# Side-chain edits in a minibinder against a DUF3846 protein

The target was a bacterial DUF3846 domain-containing protein.

Target sequence: MNPDFSQNGTWIYIDPDEQSIEQIEETLDLDTLCDLLRCEATDMEELGGPFLAYIDGEGASQERQTEWEFNENPFWGPMLIVKIGKEESWLETCDEEDLAVIEPLVKFLC

Starting binder sequence: PGNYRVTIRLRRKGRDWEFRIPVRAEEAAIRAEVRRLFPNALSFEIRPRAAPSLVDGLRNLRVLAAAPR

Modelled complex:
């Protein structure tokens, strides 16, 4: 049986095409990741602190993906940010304080 | 322990998915944990990675396998 990583919570979604940063309530599973990131090959990035990100693994090599910056590092296409809980690998909901930490680190280039 | 890029290929709902995860741990421990967490994966690869991971151990693999609550 294939693993089914599925968790409902509130995450932070960054869409550089819309120039938006939003808290979204979603069940985090493979279908949702594909829809939000518009990809089938996903990279995990370590953002620091309790935050991890999922991004399009081919985004940097695709000329159509919108470039933007997180904490002065370049990224291409949308990003979904999740928060690691205090115990091992469990995720916690991203709240308004988390959004306030993330928002200043985002720079849309267009 | 070394710095690796772990690629895991999964099939779900008739579609193939690929995840690429930075892991800093012993290669043998990584292999055992991938097999434990993703016993039905289509395939996986463990490749050396020049950039160091910020997180020690197997946490990034376990985050990918987290269950809903």
């Amino acid at each position: 049986m294939n693993p089914d990583f599925s968790q409902n919570g509130t995450w932070i979604y960054i869409d550089p095409d819309e120039q938006s940063i939003e808290q979204i309530e979603e069940t985090l599973d493979l279908d949702t990741l594909c829809d939000l990131l518009r990809c089938e090959a996903t990279d995990m990035e370590e953002l620091g602190g309790p935050f991890l990100a999922y991004i399009d693994g081919e985004g940097a090599s695709q000329e159509r993906q919108t470039e933007w910056e997180f904490n002065e590092n370049p990224f291409w296409g949308p990003m979904l940010i999740v928060k690691i809980g205090k115990e091992e690998s469990w995720l916690e909901t991203c709240d308004e304080e988390d959004l306030a930490v993330i928002e200043p680190l985002v720079k849309f280039l267009c | 322990p070394g710095n690796y890029r772990v690629t895991i290929r999964l099939r779900r709902k008739g579609r193939d998915w690929e995840f690429r995860i930075p892991v800093r741990a012993e290669e043998a421990a990584i292999r055992a944990e991938v097999r434990r967490l993703f016993p039905n994966a289509l395939s996986f690869e463990i490749r050396p990675r020049a950039a160091p991971s910020l997180v020690d151990g197997l946490r990034n693999l376990r985050v990918l396998a987290a269950a809903p609550r």

All structures and binding effects here were computed rather than measured, and they may be mistaken.

## The second helix and the loops

Trial 1 put tryptophan in place of Phe38, in a loop of the starting binder, which served as the reference. Predicted binding was essentially unchanged. Phenylalanine had made no lasting contact, whereas the larger ring reached target Pro3. Elsewhere, binder Arg62 met target Ser89, and binder Arg5 lost its salt bridge to target Asp43. These changes may have offset one another, and the edit was not kept.

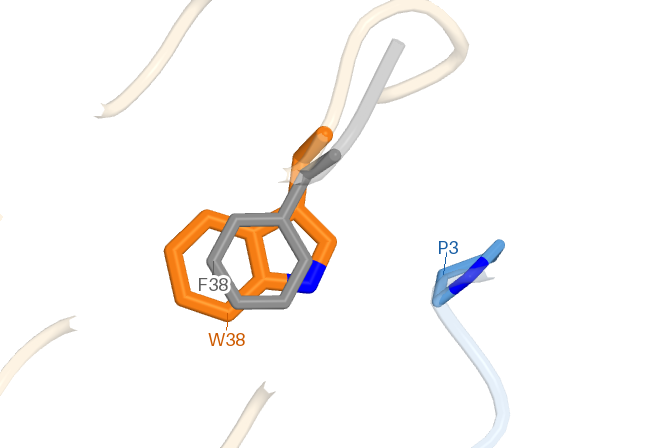
Tryptophan (orange) in place of Phe38 (gray), with target Pro3 (blue). Each close-up shows one of several predicted models, with close polar atoms joined by dashes; only those that persist from model to model count as bonds in the text.

Trial 2 introduced leucine in place of Arg59, in the binder's second helix, and underperformed the reference in silico. Arginine had rested against target Ile84. Leucine kept that contact and added Glu88 and Ser89, while binder Pro68 parted from target Ser6. Because this target loop is acidic, a positive side chain probably suited it better than a hydrocarbon, despite the added packing. Arg59 stayed.

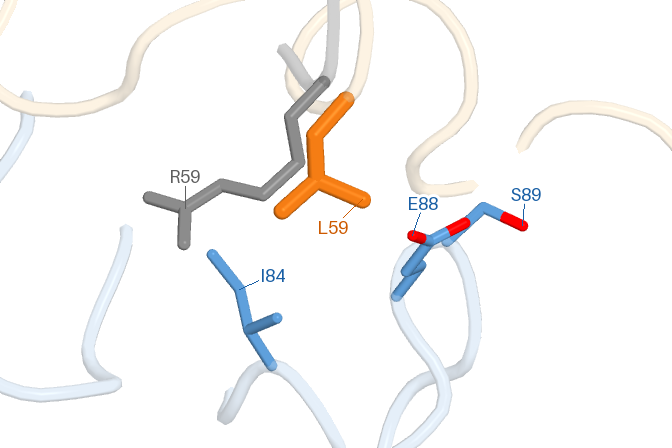
Leucine in place of Arg59, with target Ile84, Glu88 and Ser89.

In trial 3, threonine in place of Asn60, the next residue of the helix, was predicted to diminish binding. Both side chains lay against target Met44, but only asparagine formed a hydrogen bond to target Glu46. The shorter threonine presumably could not reach the carboxylate, and new contacts from binder Arg59 and Arg62 did not compensate. Asn60 was retained.

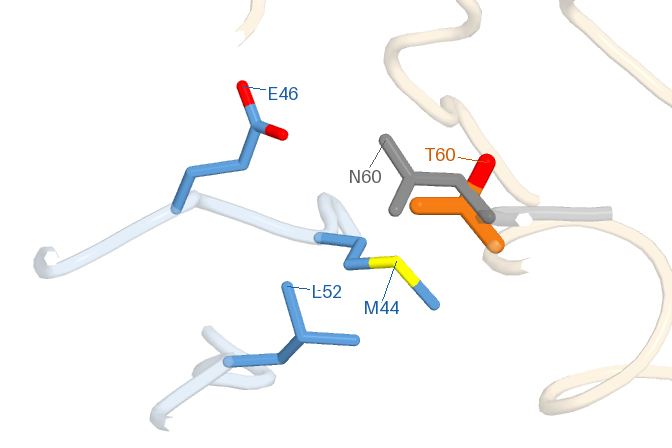
Threonine in place of Asn60, with target Met44, Glu46 and Leu52.

Trial 4 combined tyrosine in place of Arg11 in the first strand, arginine in place of Ser53 in a loop, and tryptophan in place of Leu64 in the second helix. The calculation strongly disfavored the set and gave no reliable complex. In the reference, Arg11 had no regular partner, Ser53 hydrogen-bonded to target Glu46, and Leu64 touched target Phe5. A lost hydrogen bond or crowding by tryptophan could have been responsible, but the effects could not be separated. All were discarded.

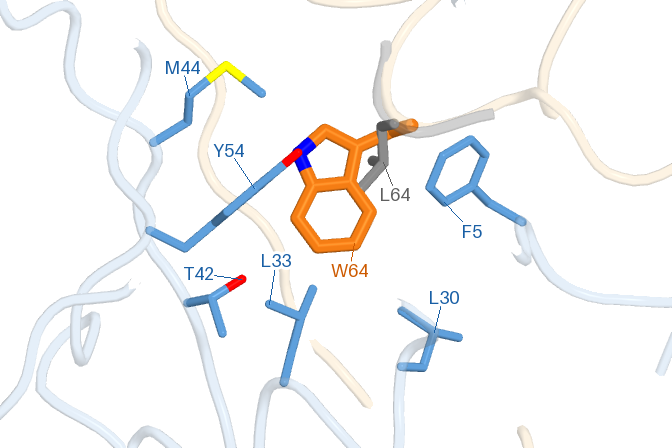
Tryptophan in place of Leu64, with target residues including Phe5, Leu30, Met44 and Tyr54.

With asparagine in place of Pro68, in the binder's C-terminal tail, trial 5 outperformed the reference in silico. Proline had lain against target Ser6, whereas asparagine settled against target Leu30. Binder Ala67 gained a main-chain hydrogen bond with Leu30, and binder Arg69 reached target Phe5. Proline restricts both its own backbone and that of the preceding residue, so its removal may have freed the tail to lie this way. This variant became the reference.

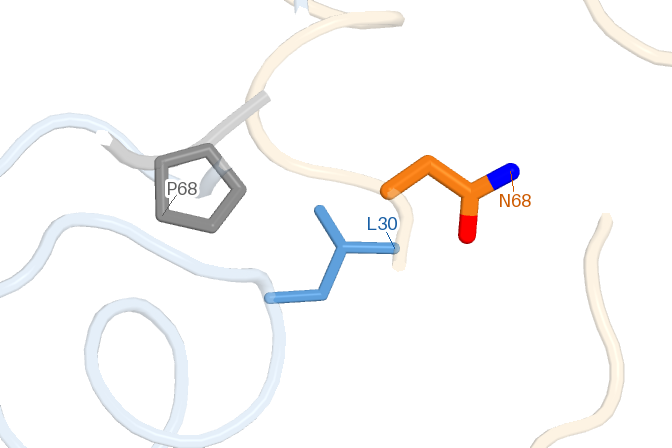
Asparagine in place of Pro68 beside target Leu30, with the earlier binder superimposed on the new pose.

Trial 6 tested phenylalanine in place of Asn60 in the second helix, an edit predicted to diminish binding sharply. The binder could not be placed with confidence. A phenyl ring cannot reproduce the amide's hydrogen bond to target Glu46, and it may also have crowded target Met44. Together with the threonine result, this suggested a need for a compact polar group of suitable reach. Asn60 stayed.

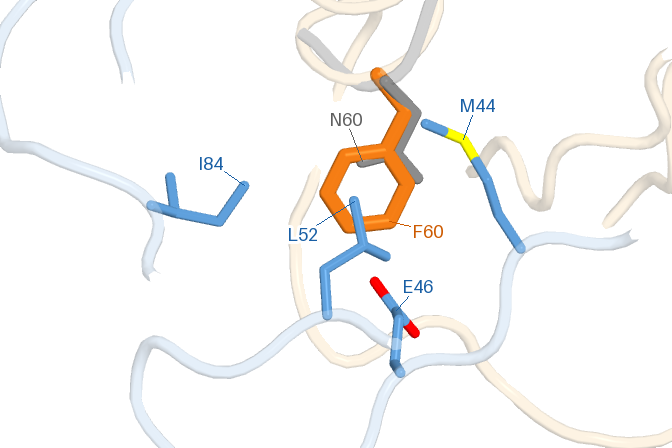
Phenylalanine in place of Asn60, with target Met44, Glu46, Leu52 and Ile84.

## The paired strands

Trial 7 brought together glutamate in place of Arg5 in the first strand, arginine in place of Phe19 in the second, and phenylalanine in place of Leu54 in a loop. It underperformed severely in silico, leaving no dependable model of the complex. In the reference, Arg5 formed a salt bridge with target Asp43, Phe19 covered target Leu30 and Thr42, and Leu54 held target Glu46 through packing and a backbone hydrogen bond. Repulsion from Asp43 and a charge on a largely nonpolar patch were both plausible causes, though neither was isolated. None of the edits was kept.

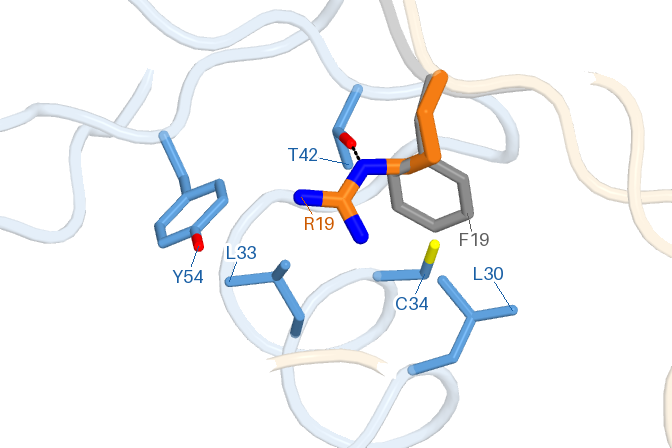
Arginine in place of Phe19, with target Leu30, Leu33, Cys34, Thr42 and Tyr54.

In trial 8, valine in place of Arg20, in the second strand, was heavily disfavored by the calculation. Arginine had paired its backbone with target Thr42 and Met44, leaned on Asp43, and formed salt bridges with Asp43 and Glu58. Valine suits a strand but carries no charge, so this reference may have depended on that attraction. Without a trustworthy bound structure, the explanation remained tentative. The reference was unchanged.

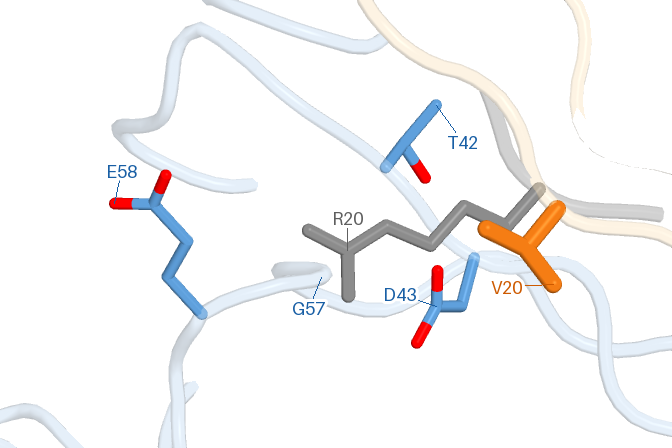
Valine in place of Arg20, with target Thr42, Asp43, Gly57 and Glu58.

## The helix, the tail and the strand edge

Trial 9 put isoleucine in place of Ala66, near the end of the second helix, and was predicted to diminish binding greatly. Alanine had only grazed target Pro3, whereas isoleucine pressed against target Ser89, Trp90 and Leu91. Binder Asn60 also gained contact with target Leu52, but binder Arg20 lost its salt bridge to target Glu58. The contacts did not readily explain so large a penalty, although a bulky, β-branched residue may have strained or shifted the helix. Ala66 remained.

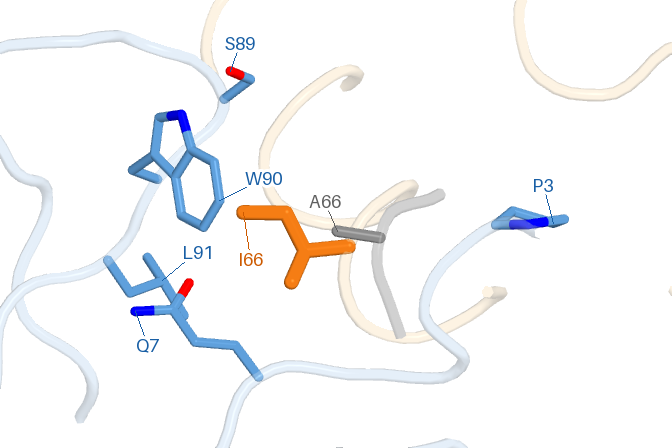
Isoleucine in place of Ala66, with target Pro3, Gln7, Ser89, Trp90 and Leu91.

Glutamine in place of Arg69, at the binder's C terminus, performed on a par with the reference in silico in trial 10. Arginine had touched target Phe5 and Ser6 and hydrogen-bonded to Ser6 and the backbone of Asp4. Glutamine merely brushed Phe5 and Ser6, while binder Phe19 gained packing with target Cys34, and binder Ala67 with target Leu30. Bonds between potentially mobile chain ends may have been worth little. The edit was not adopted.

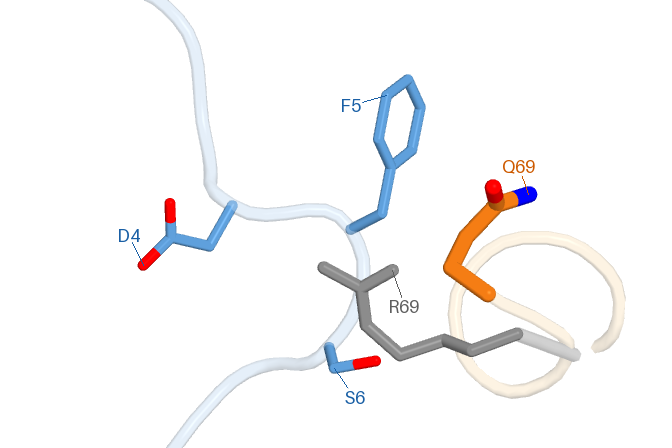
Glutamine in place of Arg69, with target Asp4, Phe5 and Ser6.

Trial 11 used glutamine in place of Glu18, in the second strand, and the calculation showed no clear preference. Either residue made main-chain hydrogen bonds with target Glu40 and Thr42 and lay against Ala41. The position therefore seemed to contribute through its backbone more than its charge. The salt bridge between binder Arg20 and target Glu58 disappeared without evident cost. Glu18 was kept.

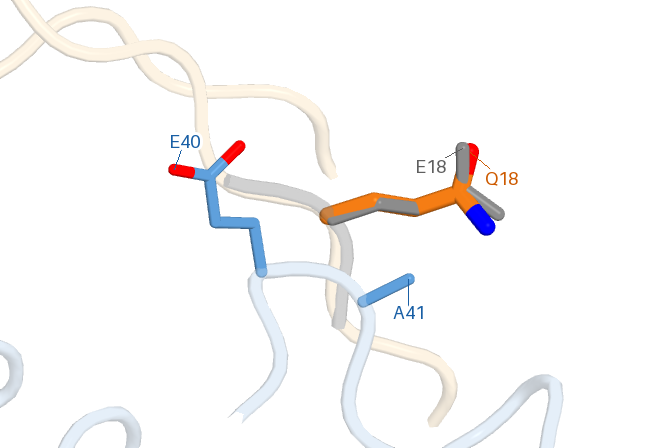
Glutamine in place of Glu18, with target Glu40 and Ala41.

In trial 12, histidine in place of Arg59 in the second helix underperformed in silico. It preserved the contact with target Ile84 and added Glu88. Histidine is shorter than arginine and mostly neutral, so the result echoed that of leucine: extra packing apparently did not replace a long, positive side chain beside the acidic loop. Arg59 again stayed.

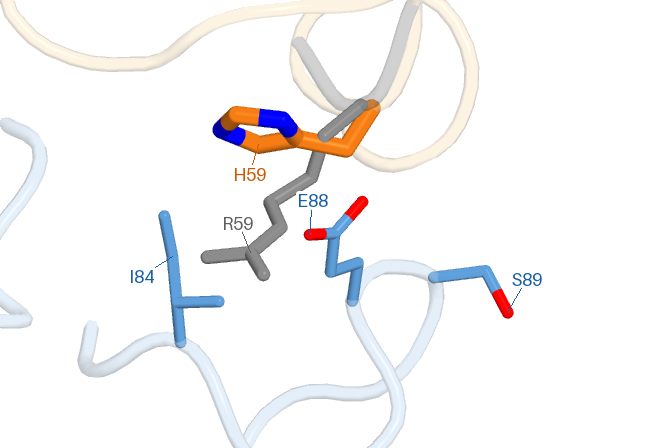
Histidine in place of Arg59, with target Ile84, Glu88 and Ser89.

Trial 13 joined histidine in place of Pro52, in a loop, with histidine in place of Arg59 and arginine in place of Ala67, both in the second helix. The calculation disfavored this variant by a wide margin, and its binding geometry was unresolved. In the reference, Pro52 had no persistent contact, Arg59 met target Ile84, and Ala67 touched target Asp29 while bonding to the backbone of Leu30. His59 alone had cost less, implicating at least one of the other edits, perhaps through a loosened loop or a charge among nonpolar target residues. The set was dropped.

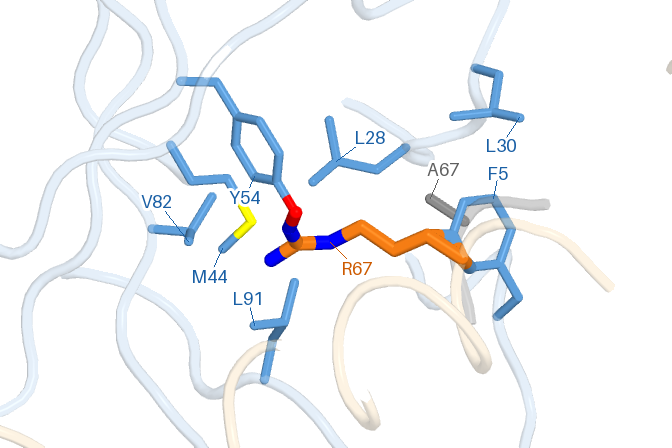
Arginine in place of Ala67, with target residues including Leu28, Leu30, Tyr54 and Leu91.

## The strands and the surface around target Leu30

Trial 14 combined asparagine in place of Arg5 and methionine in place of Arg20, in the strands, with valine in place of Leu64, in the second helix. Together they were predicted to diminish binding steeply, and no credible complex emerged. Both arginines had formed salt bridges with target Asp43, and Arg20 with Glu58 as well, while Leu64 had only skimmed target Leu30, Met44 and Tyr54. Loss of charge pairing was a reasonable suspect, as was valine's poor fit to a helix. Nothing was carried forward.

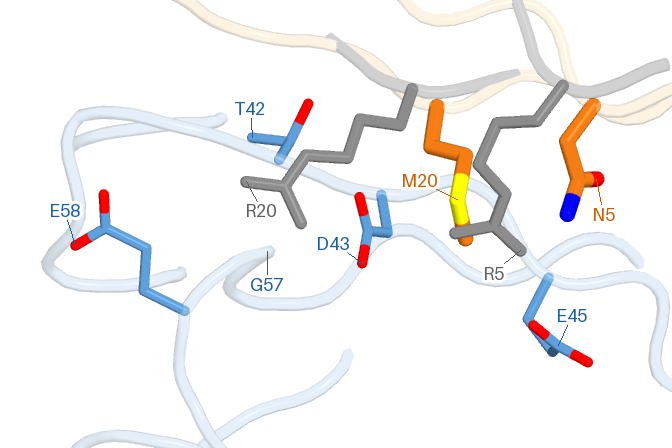
Methionine in place of Arg20 and asparagine in place of Arg5, with target residues including Asp43, Glu45 and Glu58.

Trial 15 put leucine in place of Trp17, in the second strand, and far outperformed the reference in silico. Tryptophan had rested on target Cys34, whereas leucine met both Cys34 and Glu40. Packing also spread elsewhere, as binder Arg12, Phe19 and Leu64 settled against target Asp31, Cys34 and Leu30, respectively. The smaller hydrophobic side chain may have let its neighbors approach the target helix more closely. This design, carrying Leu17 and Asn68, became the reference.

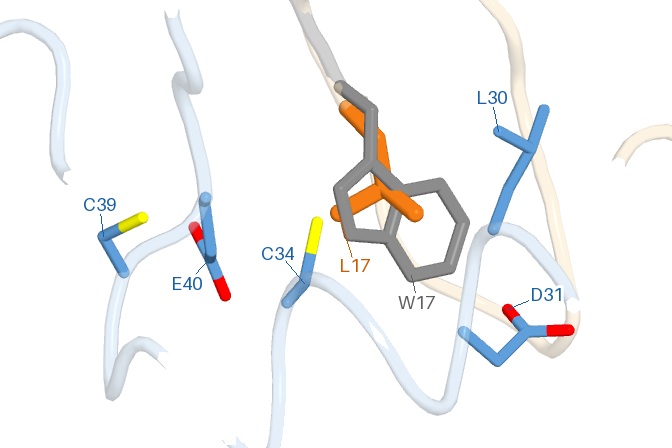
Leucine in place of Trp17, with target Leu30, Asp31, Cys34, Cys39 and Glu40.

Tyrosine in place of Leu17, at the same strand position, was disfavored by the calculation in trial 16. It still contacted target Cys34 and Glu40, but the salt bridge from binder Arg15 moved from target Asp31 to Glu40. Touching those residues was evidently not enough. Since both aromatic residues trailed leucine, size and shape probably mattered, and Leu17 was retained.

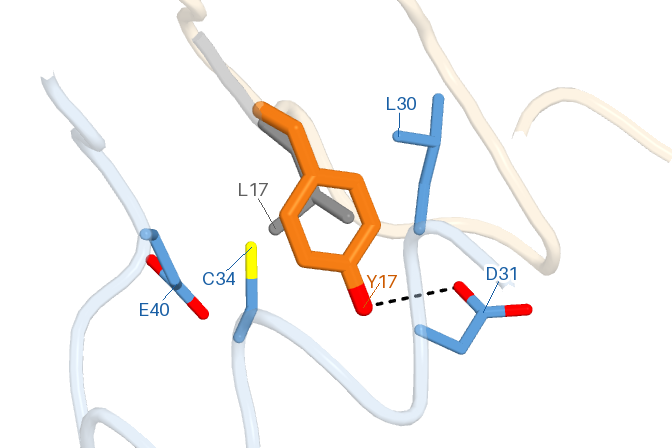
Tyrosine in place of Leu17, with target Leu30, Asp31, Cys34 and Glu40.

Trial 17 introduced asparagine in place of Leu17 and serine in place of Phe19, in the second strand, with tryptophan in place of Asn68, in the tail. The variant underperformed drastically in silico and had no well-defined position on the target. Leu17 and Phe19 had together covered target Leu30, Cys34, Glu40 and Thr42, and Asn68 had also touched Leu30. Small polar residues would be expected to cover this patch poorly, although the bulkier tail could have contributed too. The reference stood.

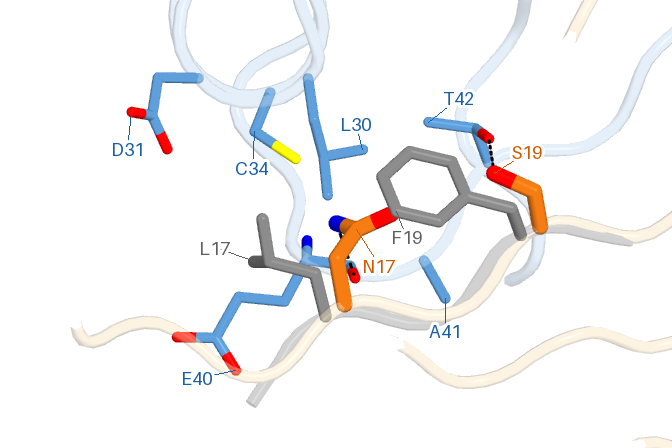
Asparagine in place of Leu17 and serine in place of Phe19, with target residues including Leu30, Cys34, Glu40 and Thr42.

Trial 18 combined valine in place of Arg20, in the second strand, with isoleucine in place of Val63 and methionine in place of Ala67, in the second helix. The set was predicted to boost binding. Val20 preserved the backbone pairing with target Thr42 and Met44 and the packing against Asp43, but gave up arginine's salt bridges and its hydrogen bond to target Gly57. Position 63 shifted from target Leu52 and Ile84 to Leu91. Met67 kept alanine's contacts with target Asp29 and Leu30 and extended to Leu28 and Tyr54. Binder Phe19 also reached target Leu33, and binder Val55 engaged target Glu46.

Val20 alone had been heavily disfavored in trial 8, so its effect appeared to depend on context. Added hydrophobic packing, the Leu17 acquired since then, or both may have made the charge dispensable. No single edit could be credited, and all three were kept.

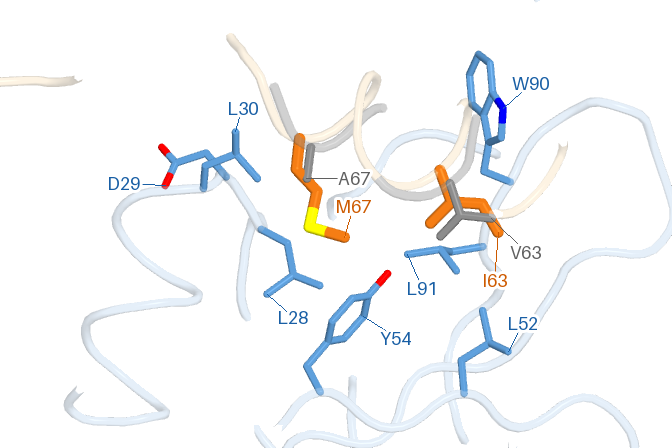
Methionine in place of Ala67 and isoleucine in place of Val63, with target residues including Leu28, Leu30, Leu52, Tyr54 and Leu91.

## The interface as a whole

The design from trial 18 was the best overall and far outperformed the starting binder in silico. It differed from the start by Leu17, Val20, Ile63, Met67 and Asn68, and its interface was modelled with confidence.

Final binder sequence: PGNYRVTIRLRRKGRDLEFVIPVRAEEAAIRAEVRRLFPNALSFEIRPRAAPSLVDGLRNLRILAAMNR

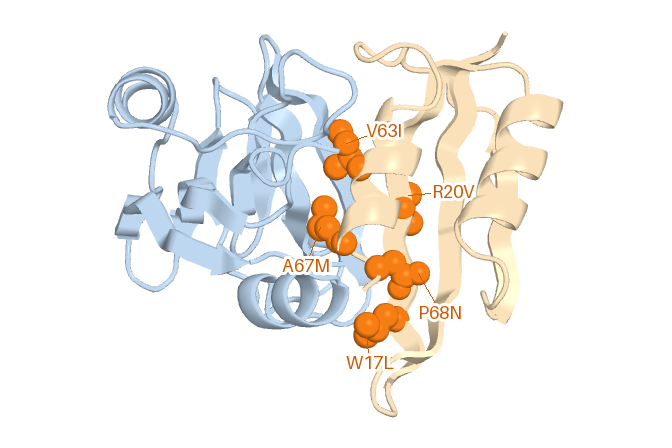
The final complex, with the target in pale blue, the binder in pale orange and side chains that differ from the start as orange spheres.

The predictions favored a binder that paired the backbone of positions 18 and 20 with the target at Glu40, Thr42 and Met44. Beside this pairing, they favored hydrophobic cover for target Leu30, Leu33 and Cys34, supplied by a medium-sized aliphatic residue at 17 together with Phe19. Asparagine was preferred to proline at 68, apparently letting the backbone at 67 bond to target Leu30. Methionine at 67 and isoleucine at 63 were supported only as part of a combination.

Among polar residues, the calculation preferred asparagine at 60, bonded to target Glu46, and arginine at 59, beside the target's acidic loop. Binder residues 53 to 55 also held Glu46, and binder Arg12, Lys13 and Arg15 paired with target Asp31, although these basic residues were never varied.

The predictions argued against aromatic residues at 17, threonine or phenylalanine at 60, leucine or histidine at 59, and isoleucine at 66. Polar residues at 19 and arginine at 67 appeared only in disfavored combinations, and removing the charge at 20 was tolerated only alongside other changes in hydrophobic packing.